Q: What is the target?

A: It is an ImmA/IrrE family metallo-endopeptidase from Bacillus, possibly a single domain of it. The site spans several strands and neighbouring loops and helices.

Q: Here is the target sequence: MYYLSKLEEEVQNIYKKINILEPSQVDMEVIADRLDIQIRYMPNKCGIFKFGLSKVIILDSLKNKQQHWQDFCHELGHIMKHVGAQFKTPLLLKEMQENQANSFMYHFSVPTFMLNKIQLPPLKRDAVQLLTDLFNVTHPFAEKRLDIYLRKLLSLRTQSSFMKTTTAASLVQMENV

And here is the starting design, a 67-residue minibinder: MLTPEQIMELHFNLQHELITLAARLRKEGNPAVLTVEQMIEDLAELFREAMGTDEEPEMHFDIKLDN

Backbone model:
């Protein structure tokens, strides 16, 4: 049984709102349009601009499509957290915001609710390749996302094994009474 | 005549350069950083005047400082 975190629920809710529910529908330009976000390309620049109702993500024109998608998801994380003026933000808060945006990036680019419906190949290298193909991310990115996902699955399996052991011990006690 | 969209792009570009310069000067301990920080604030005022608003834009920059 897989329980979604608050971040994973937030990501699912965004995708449901824009009616994108399976990997074949994931497209950066479509997502941006449905979220009312403009994309602009500038060499050697990456970031966001929010003003009134306008939301703009700036992507580095010198990067490839996979890097654009990954950067878009990172900057979208900043938009969703309502970022203030960068140069006035204390260093510790800035580091926390970047960690949050990176976590959002991995979960939005390869959403858990879509992963849960995919039958992953048994070999890690094949599962990584599948994620690169389905979600248009780089190989190192897909590997890191898969590691995050498998670590949570292992954690849930360990919790389930612990509960079974406790239940068995409880049953033995009842039978001895 | 610049459109609101063109003004926003120009503002983003200029602020990106100024904030990058300020970050570099601060790393070097150069007191000119105070002047650049004033320029950042003056540019924000010019943006508000150009857009006809008192609202301050929210921006985030992915800045890389080399060496």
């Amino acid at each position: 049984m897989y329980y979604l975190s608050k971040l994973e629920e937030e990501v699912q809710n965004i995708y449901k709102k824009i009616n994108i529910l399976e990997p074949s529908q994931v497209d950066m330009e479509v997502i941006a349009d449905r979220l009312d976000i403009q994309i602009r390309y500038m060499p050697n620049k990456c970031g966001i601009f929010k003003f009134g109702l306008s939301k703009v993500i700036i992507l580095d024109s010198l990067k490839n499509k996979q890097q654009h998608w990954q950067d878009f998801c990172h900057e979208l994380g900043h938009i969703m957290k309502h970022v203030g003026a960068q140069f006035k933000t204390p260093l510790l808060l800035k580091e926390m915001q970047e960690n949050q945006a990176n976590s959002f990036m991995y979960h939005f680019s390869v959403p858990t609710f879509m992963l849960n419906k995919i039958q992953l190949p048994p070999l890690k290298r094949d599962a990584v390749q599948l994620l690169t193909d389905l979600f248009n991310v780089t190989h190192p990115f897909a590997e890191k996302r898969l590691d995050i996902y498998l670590r949570k699955l292992l954690s849930l399996r360990t919790q389930s094994s612990f509960m079974k052991t406790t239940t068995a011990a409880s049953l033995v006690q009842m039978e001895n009474v | 005549m610049l459109t609101p969209e063109q003004i926003m792009e120009l503002h983003f570009n200029l602020q990106h350069e100024l904030i990058t310069l300020a970050a570099r000067l601060r790393k070097e301990g150069n007191p000119a950083v105070l002047t650049v920080e004033q320029m950042i604030e003056d540019l924000a005022e010019l943006f508000r005047e150009a857009m006809g608003t008192d609202e301050e834009p929210e921006m985030h920059f992915d800045i890389k400082l080399d060496n």

What are the comparisons based on?

A: Structures and changes in binding alike are computed by a model, not measured. The binder meets the site with two helices and a short strand, and each step is compared with the current lead, the best design so far.

Q: What comes of alanine in place of the binder's Asn13 and phenylalanine in place of Ile19?

A: Asn13 hydrogen-bonds to target Lys45, while Ile19 only grazes target Gln86 and Phe87. Predicted binding is improved, and both substitutions carry forward. Ala13 gives up the hydrogen bond, but Phe19 rests against those two target residues. The larger ring probably supplies the gain, though neither substitution appears alone.

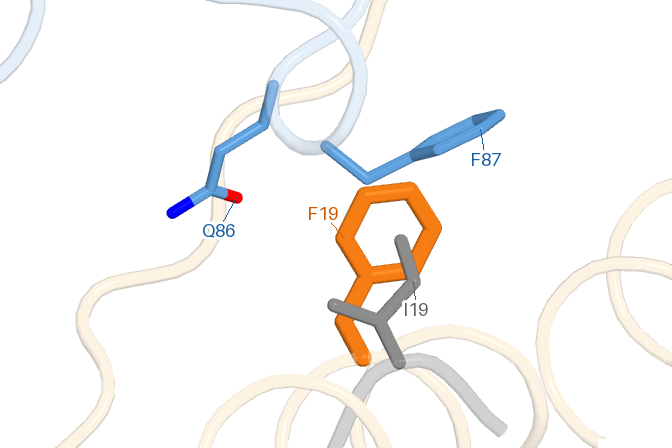
Phenylalanine in place of Ile19 beside Gln86 and Phe87, with the old side chain gray, the new one orange and these target residues blue. Dashes in these pictures mark polar contacts in a single prediction; the text follows the consensus of the predictions, so the two can differ.

Q: What about proline in place of Glu9, arginine in place of Glu55 and leucine in place of Glu58?

A: Glu9 and Glu58 form salt bridges with target Arg40 and Lys50 respectively, and Glu55 hydrogen-bonds to the backbone of target Gly52. This step ranks worse. The replacements still touch the target, but those polar interactions vanish, which may explain it. Proline could also strain the first helix.

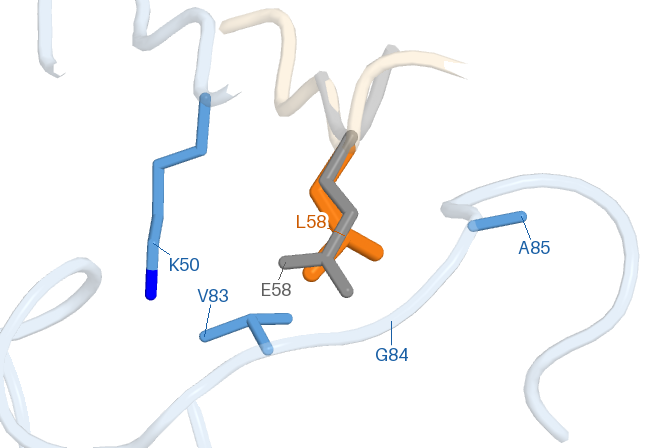
Leucine in place of Glu58, near target Lys50 and Gly84.

Q: And serine in place of His16, with lysine in place of Phe19?

A: His16 lies against target Lys45, and Phe19 against target Gln86 and Phe87. Predicted binding is sharply reduced. The model cannot place this variant reliably, so lost ring packing is only a possible cause.

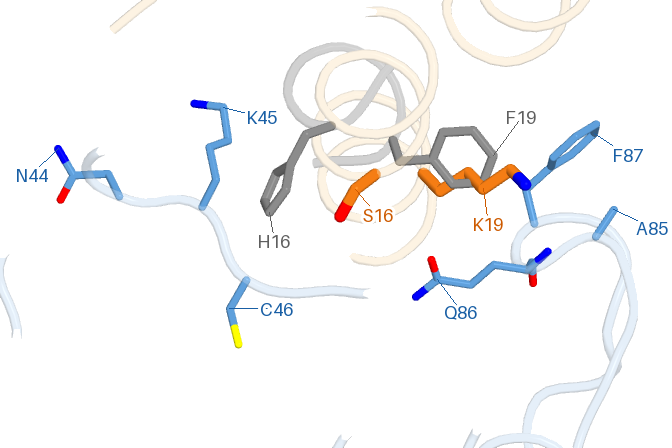
Serine in place of His16 and lysine in place of Phe19, overlaid on the earlier pose near target Lys45, Gln86 and Phe87.

Q: How about tyrosine in place of Phe19, serine in place of Phe61 and isoleucine in place of Asp62?

A: Both phenylalanines contact target Gln86, and Asp62 pairs its backbone with target Cys46. The combination is expected to hurt badly. No dependable bound arrangement emerges, so contacts cannot show which substitution matters.

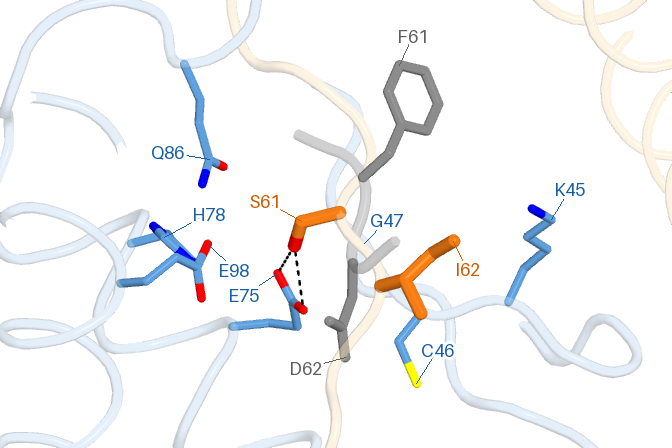
Isoleucine in place of Asp62 and serine in place of Phe61, near target Cys46, Glu75 and Gln86.

Q: What happens with aspartate in place of both Glu9 and Glu17?

A: Glu9 pairs with target Arg40 and touches target Met42, and Glu17 pairs with target Lys45. The variant ranks better and becomes the current lead. Both salt bridges survive. Shorter acids may hold them with less flexibility to lose, but the contacts change too little to explain the gain.

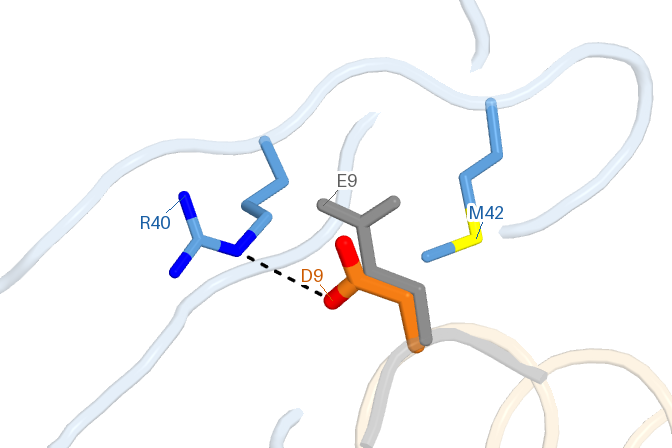
Aspartate in place of Glu9, beside target Arg40 and Met42.

Q: And glycine in place of Asp9, with alanine in place of Phe47?

A: Asp9 bridges to target Arg40, while Phe47 sits against target Phe49 and Phe51. Predicted binding is reduced. The salt bridge disappears, and Ala47 makes no lasting contact. Either loss could be responsible, and glycine may also loosen the helix.

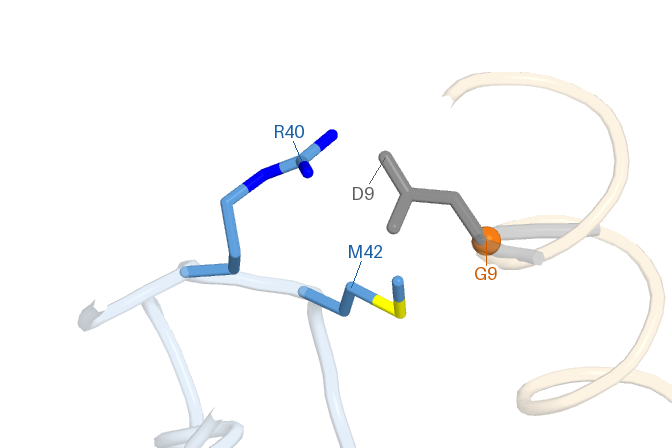
Glycine in place of Asp9, beside target Arg40 and Met42.

Q: What about isoleucine in place of Phe12 and tryptophan in place of Met59?

A: Phe12 covers the target's Met42, Gly47, Phe49 and Ile58, and Met59 also meets target Phe49. This pair ranks worse. Ile12 keeps those partners except the glycine, and Trp59 stays on target Phe49. Tryptophan may be too bulky there, though the contacts give no clear cause.

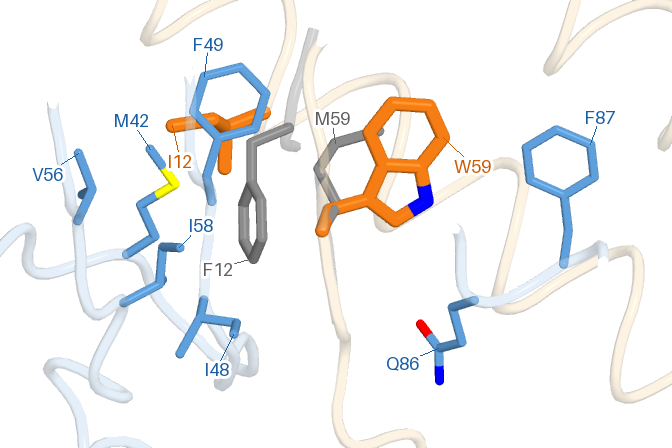
Isoleucine in place of Phe12 and tryptophan in place of Met59, near target Met42, Phe49 and Ile58.

Q: How do aspartate in place of His16, tyrosine in place of Arg26 and aspartate in place of Glu58 fare?

A: His16 touches target Lys45 and hydrogen-bonds to the backbone of target Cys46. Arg26 brushes target Phe87, and Glu58 pairs with target Lys50. The variant ranks far worse. Its position on the target is uncertain, leaving the cause open.

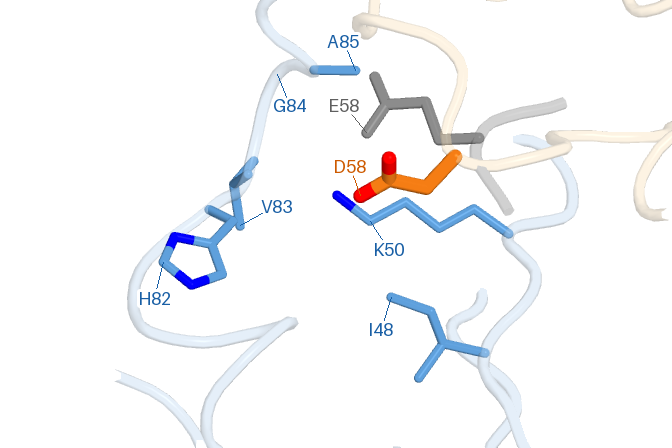
Aspartate in place of Glu58, near target Lys50 and Val83.

Q: What of aspartate in place of Glu5, with isoleucine in place of Phe12?

A: Glu5 forms a salt bridge with target Arg40, and Phe12 sits on the hydrophobic patch around target Met42. Predicted binding is essentially unchanged, so the current lead stays. Asp5 scarcely reaches the arginine, while Ile12 keeps most of the patch and binder His11 gains contact with target Phe49. Losses and gains may cancel.

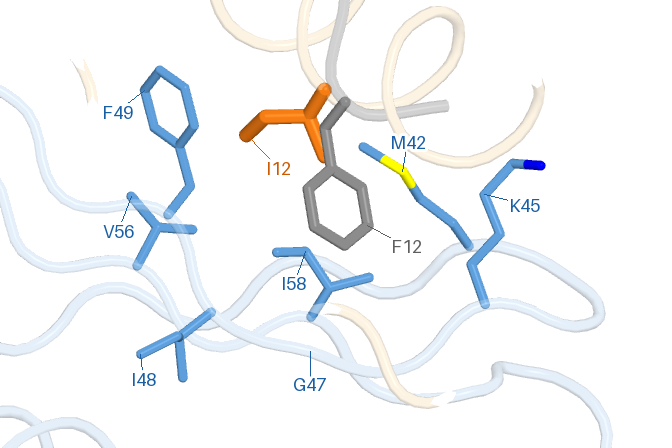
Isoleucine in place of Phe12, among target Met42, Phe49 and Ile58.

Q: And isoleucine in place of Pro57, with arginine in place of both Glu58 and His60?

A: Pro57 rests on target Phe49 and Phe51. Glu58 and His60 pair their backbones with target Lys50 and Ile48, and His60 also hydrogen-bonds to target His78 and Glu98. Predicted binding is greatly reduced, and no trustworthy placement results. Long, positive side chains might disrupt the strand pairing, although the proline's removal could contribute.

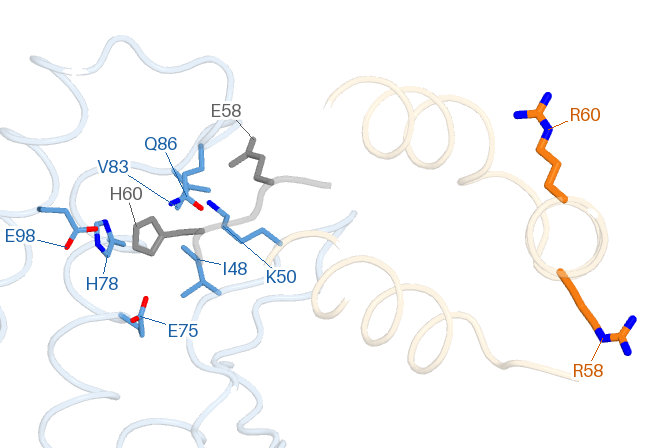
Arginine in place of His60 and Glu58, overlaid on the earlier pose near target Lys50, His78 and Glu98.

Q: What about isoleucine in place of Phe12, tyrosine in place of Phe47 and lysine in place of Arg48?

A: Phe12 occupies the patch around target Met42, Phe47 meets target Phe49 and Phe51, and Arg48 has no stable target partner. Together these are expected to help, and all three enter the current lead. Tyr47 keeps both aromatic partners, Lys48 grazes target Phe51, and binder Glu58 loses its salt bridge. Ile12 packs as it does in the earlier steps that bring no gain, hinting that the second helix contributes, but the contacts do not show how.

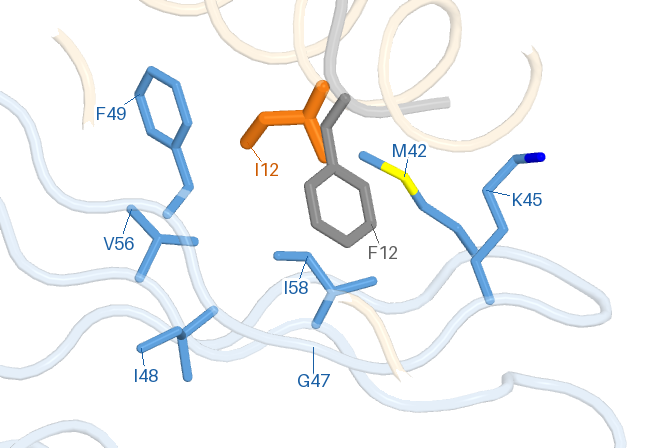
Isoleucine in place of Phe12, with target Met42, Phe49, Val56 and Ile58.

Q: How about serine in place of Glu37, with tryptophan in place of both Glu55 and Phe61?

A: Glu37 leans on target Phe87, Glu55 hydrogen-bonds to target Gly52, and the Phe61 backbone bonds to target Gln86. This ranks much worse. Trp61 adds packing against the target's Cys46, Gly47 and Ile58, but Ser37 hardly reaches its partner, Trp55 loses the hydrogen bond, and binder Asp17 loses its salt bridge. The added bulk apparently cannot compensate.

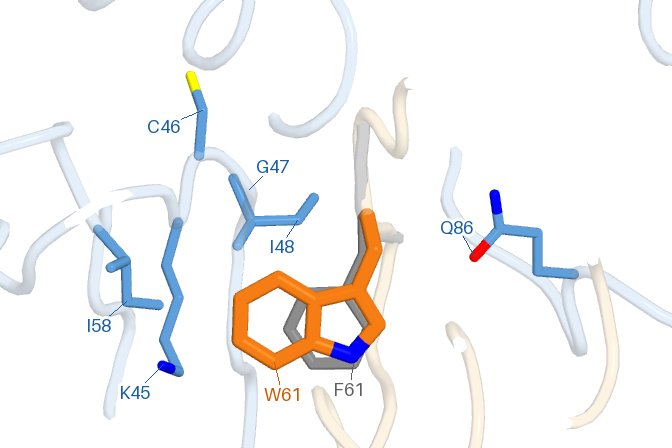
Tryptophan in place of Phe61, near target Cys46, Gly47, Ile58 and Gln86.

Q: And glutamate in place of Gln6, histidine in place of Phe19 and phenylalanine in place of Met59?

A: Gln6 has no regular target contact, Phe19 lies against target Gln86 and Phe87, and Met59 touches target Phe49. The step is expected to hurt. Glu6 remains uninvolved and Phe59 keeps the same partner, but His19 makes only faint contact. Its smaller, more polar ring is a plausible cause.

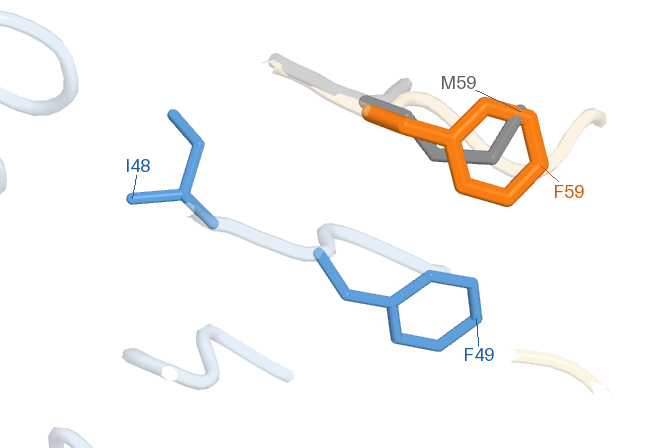
Phenylalanine in place of Met59, beside target Ile48 and Phe49.

Q: What comes of tryptophan in place of Asp9 and methionine in place of Glu58?

A: Asp9 bridges to target Arg40, and Glu58 shares a backbone hydrogen bond with target Lys50. Predicted binding is strongly reduced. Trp9 lies on target Arg40 and Met42, while Met58 keeps the backbone bond and adds packing. Removing two acids beside positive target residues probably costs more than that packing returns.

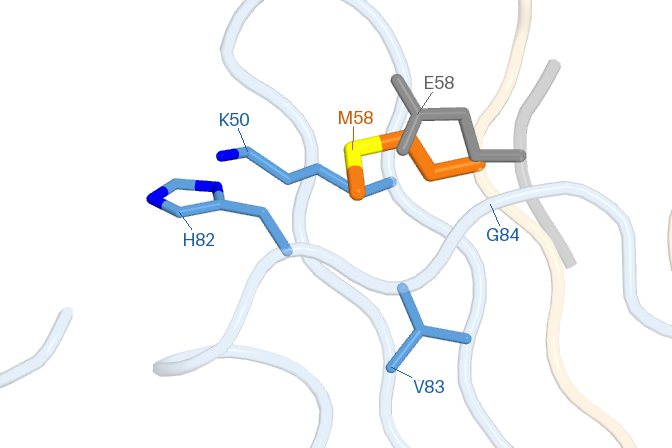
Methionine in place of Glu58, near target Lys50, His82 and Val83.

Q: What about glutamine in place of Glu37, leucine in place of Tyr47 and glycine in place of Glu58?

A: Glu37 touches target Phe87, Tyr47 meets target Phe49 and Phe51, and Glu58 pairs its backbone with target Lys50. The variant ranks worse. All those contacts persist, so they do not explain the drop. A floppier strand or the missing aromatic ring might.

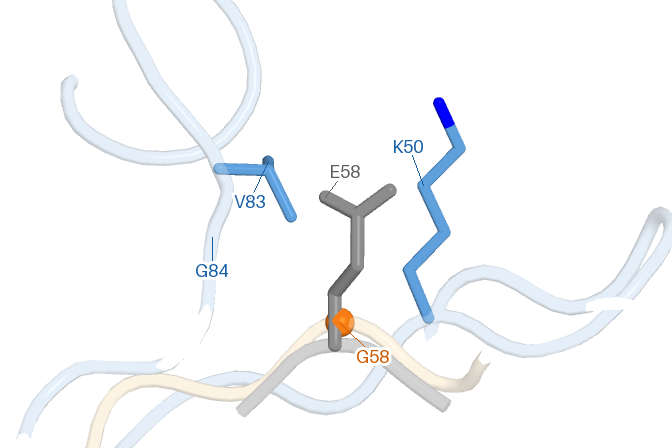
Glycine in place of Glu58, near target Lys50, Val83 and Gly84.

Q: Which design ranks best overall?

A: The one carrying Asp9, Ile12, Ala13, Asp17, Phe19, Tyr47 and Lys48. It ranks far better than the start, and its interface is predicted with confidence. Its sequence is: MLTPEQIMDLHIALQHDLFTLAARLRKEGNPAVLTVEQMIEDLAELYKEAMGTDEEPEMHFDIKLDN

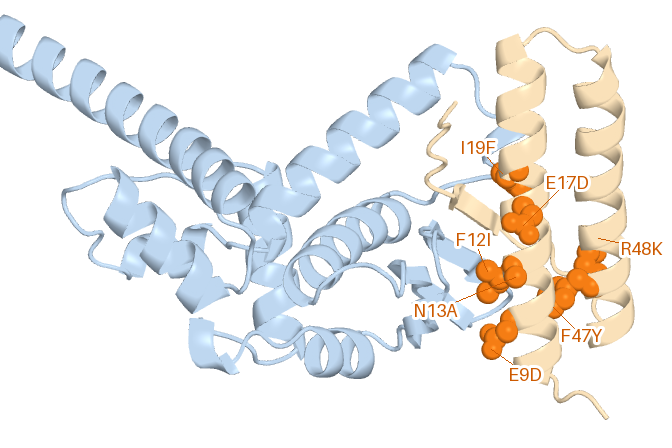
The whole final complex, with the target pale blue, the binder pale orange and side chains differing from the start as orange spheres.

Q: What does this target want from a binder?

A: The predictions favor hydrophobic cover for the target's Phe49 and Phe51, supplied by binder Met8, Ile12, Pro57, Met59 and an aromatic ring at position 47. They also favor phenylalanine at binder position 19, against target Gln86 and Phe87.

Around that packing, they prefer acids at binder positions 5 and 9 for target Arg40, and at 17 for target Lys45. The binder's strand pairs backbone to backbone with the target, best with Glu58 retained and His60 reaching target His78 and Glu98.

They disfavor removing the acid at binder position 9, polar replacements at 19, losing the ring at 47, and tryptophan at 9, 55, 59 or 61, even where it adds contact. Since every step combines substitutions, each preference at a single position remains an inference.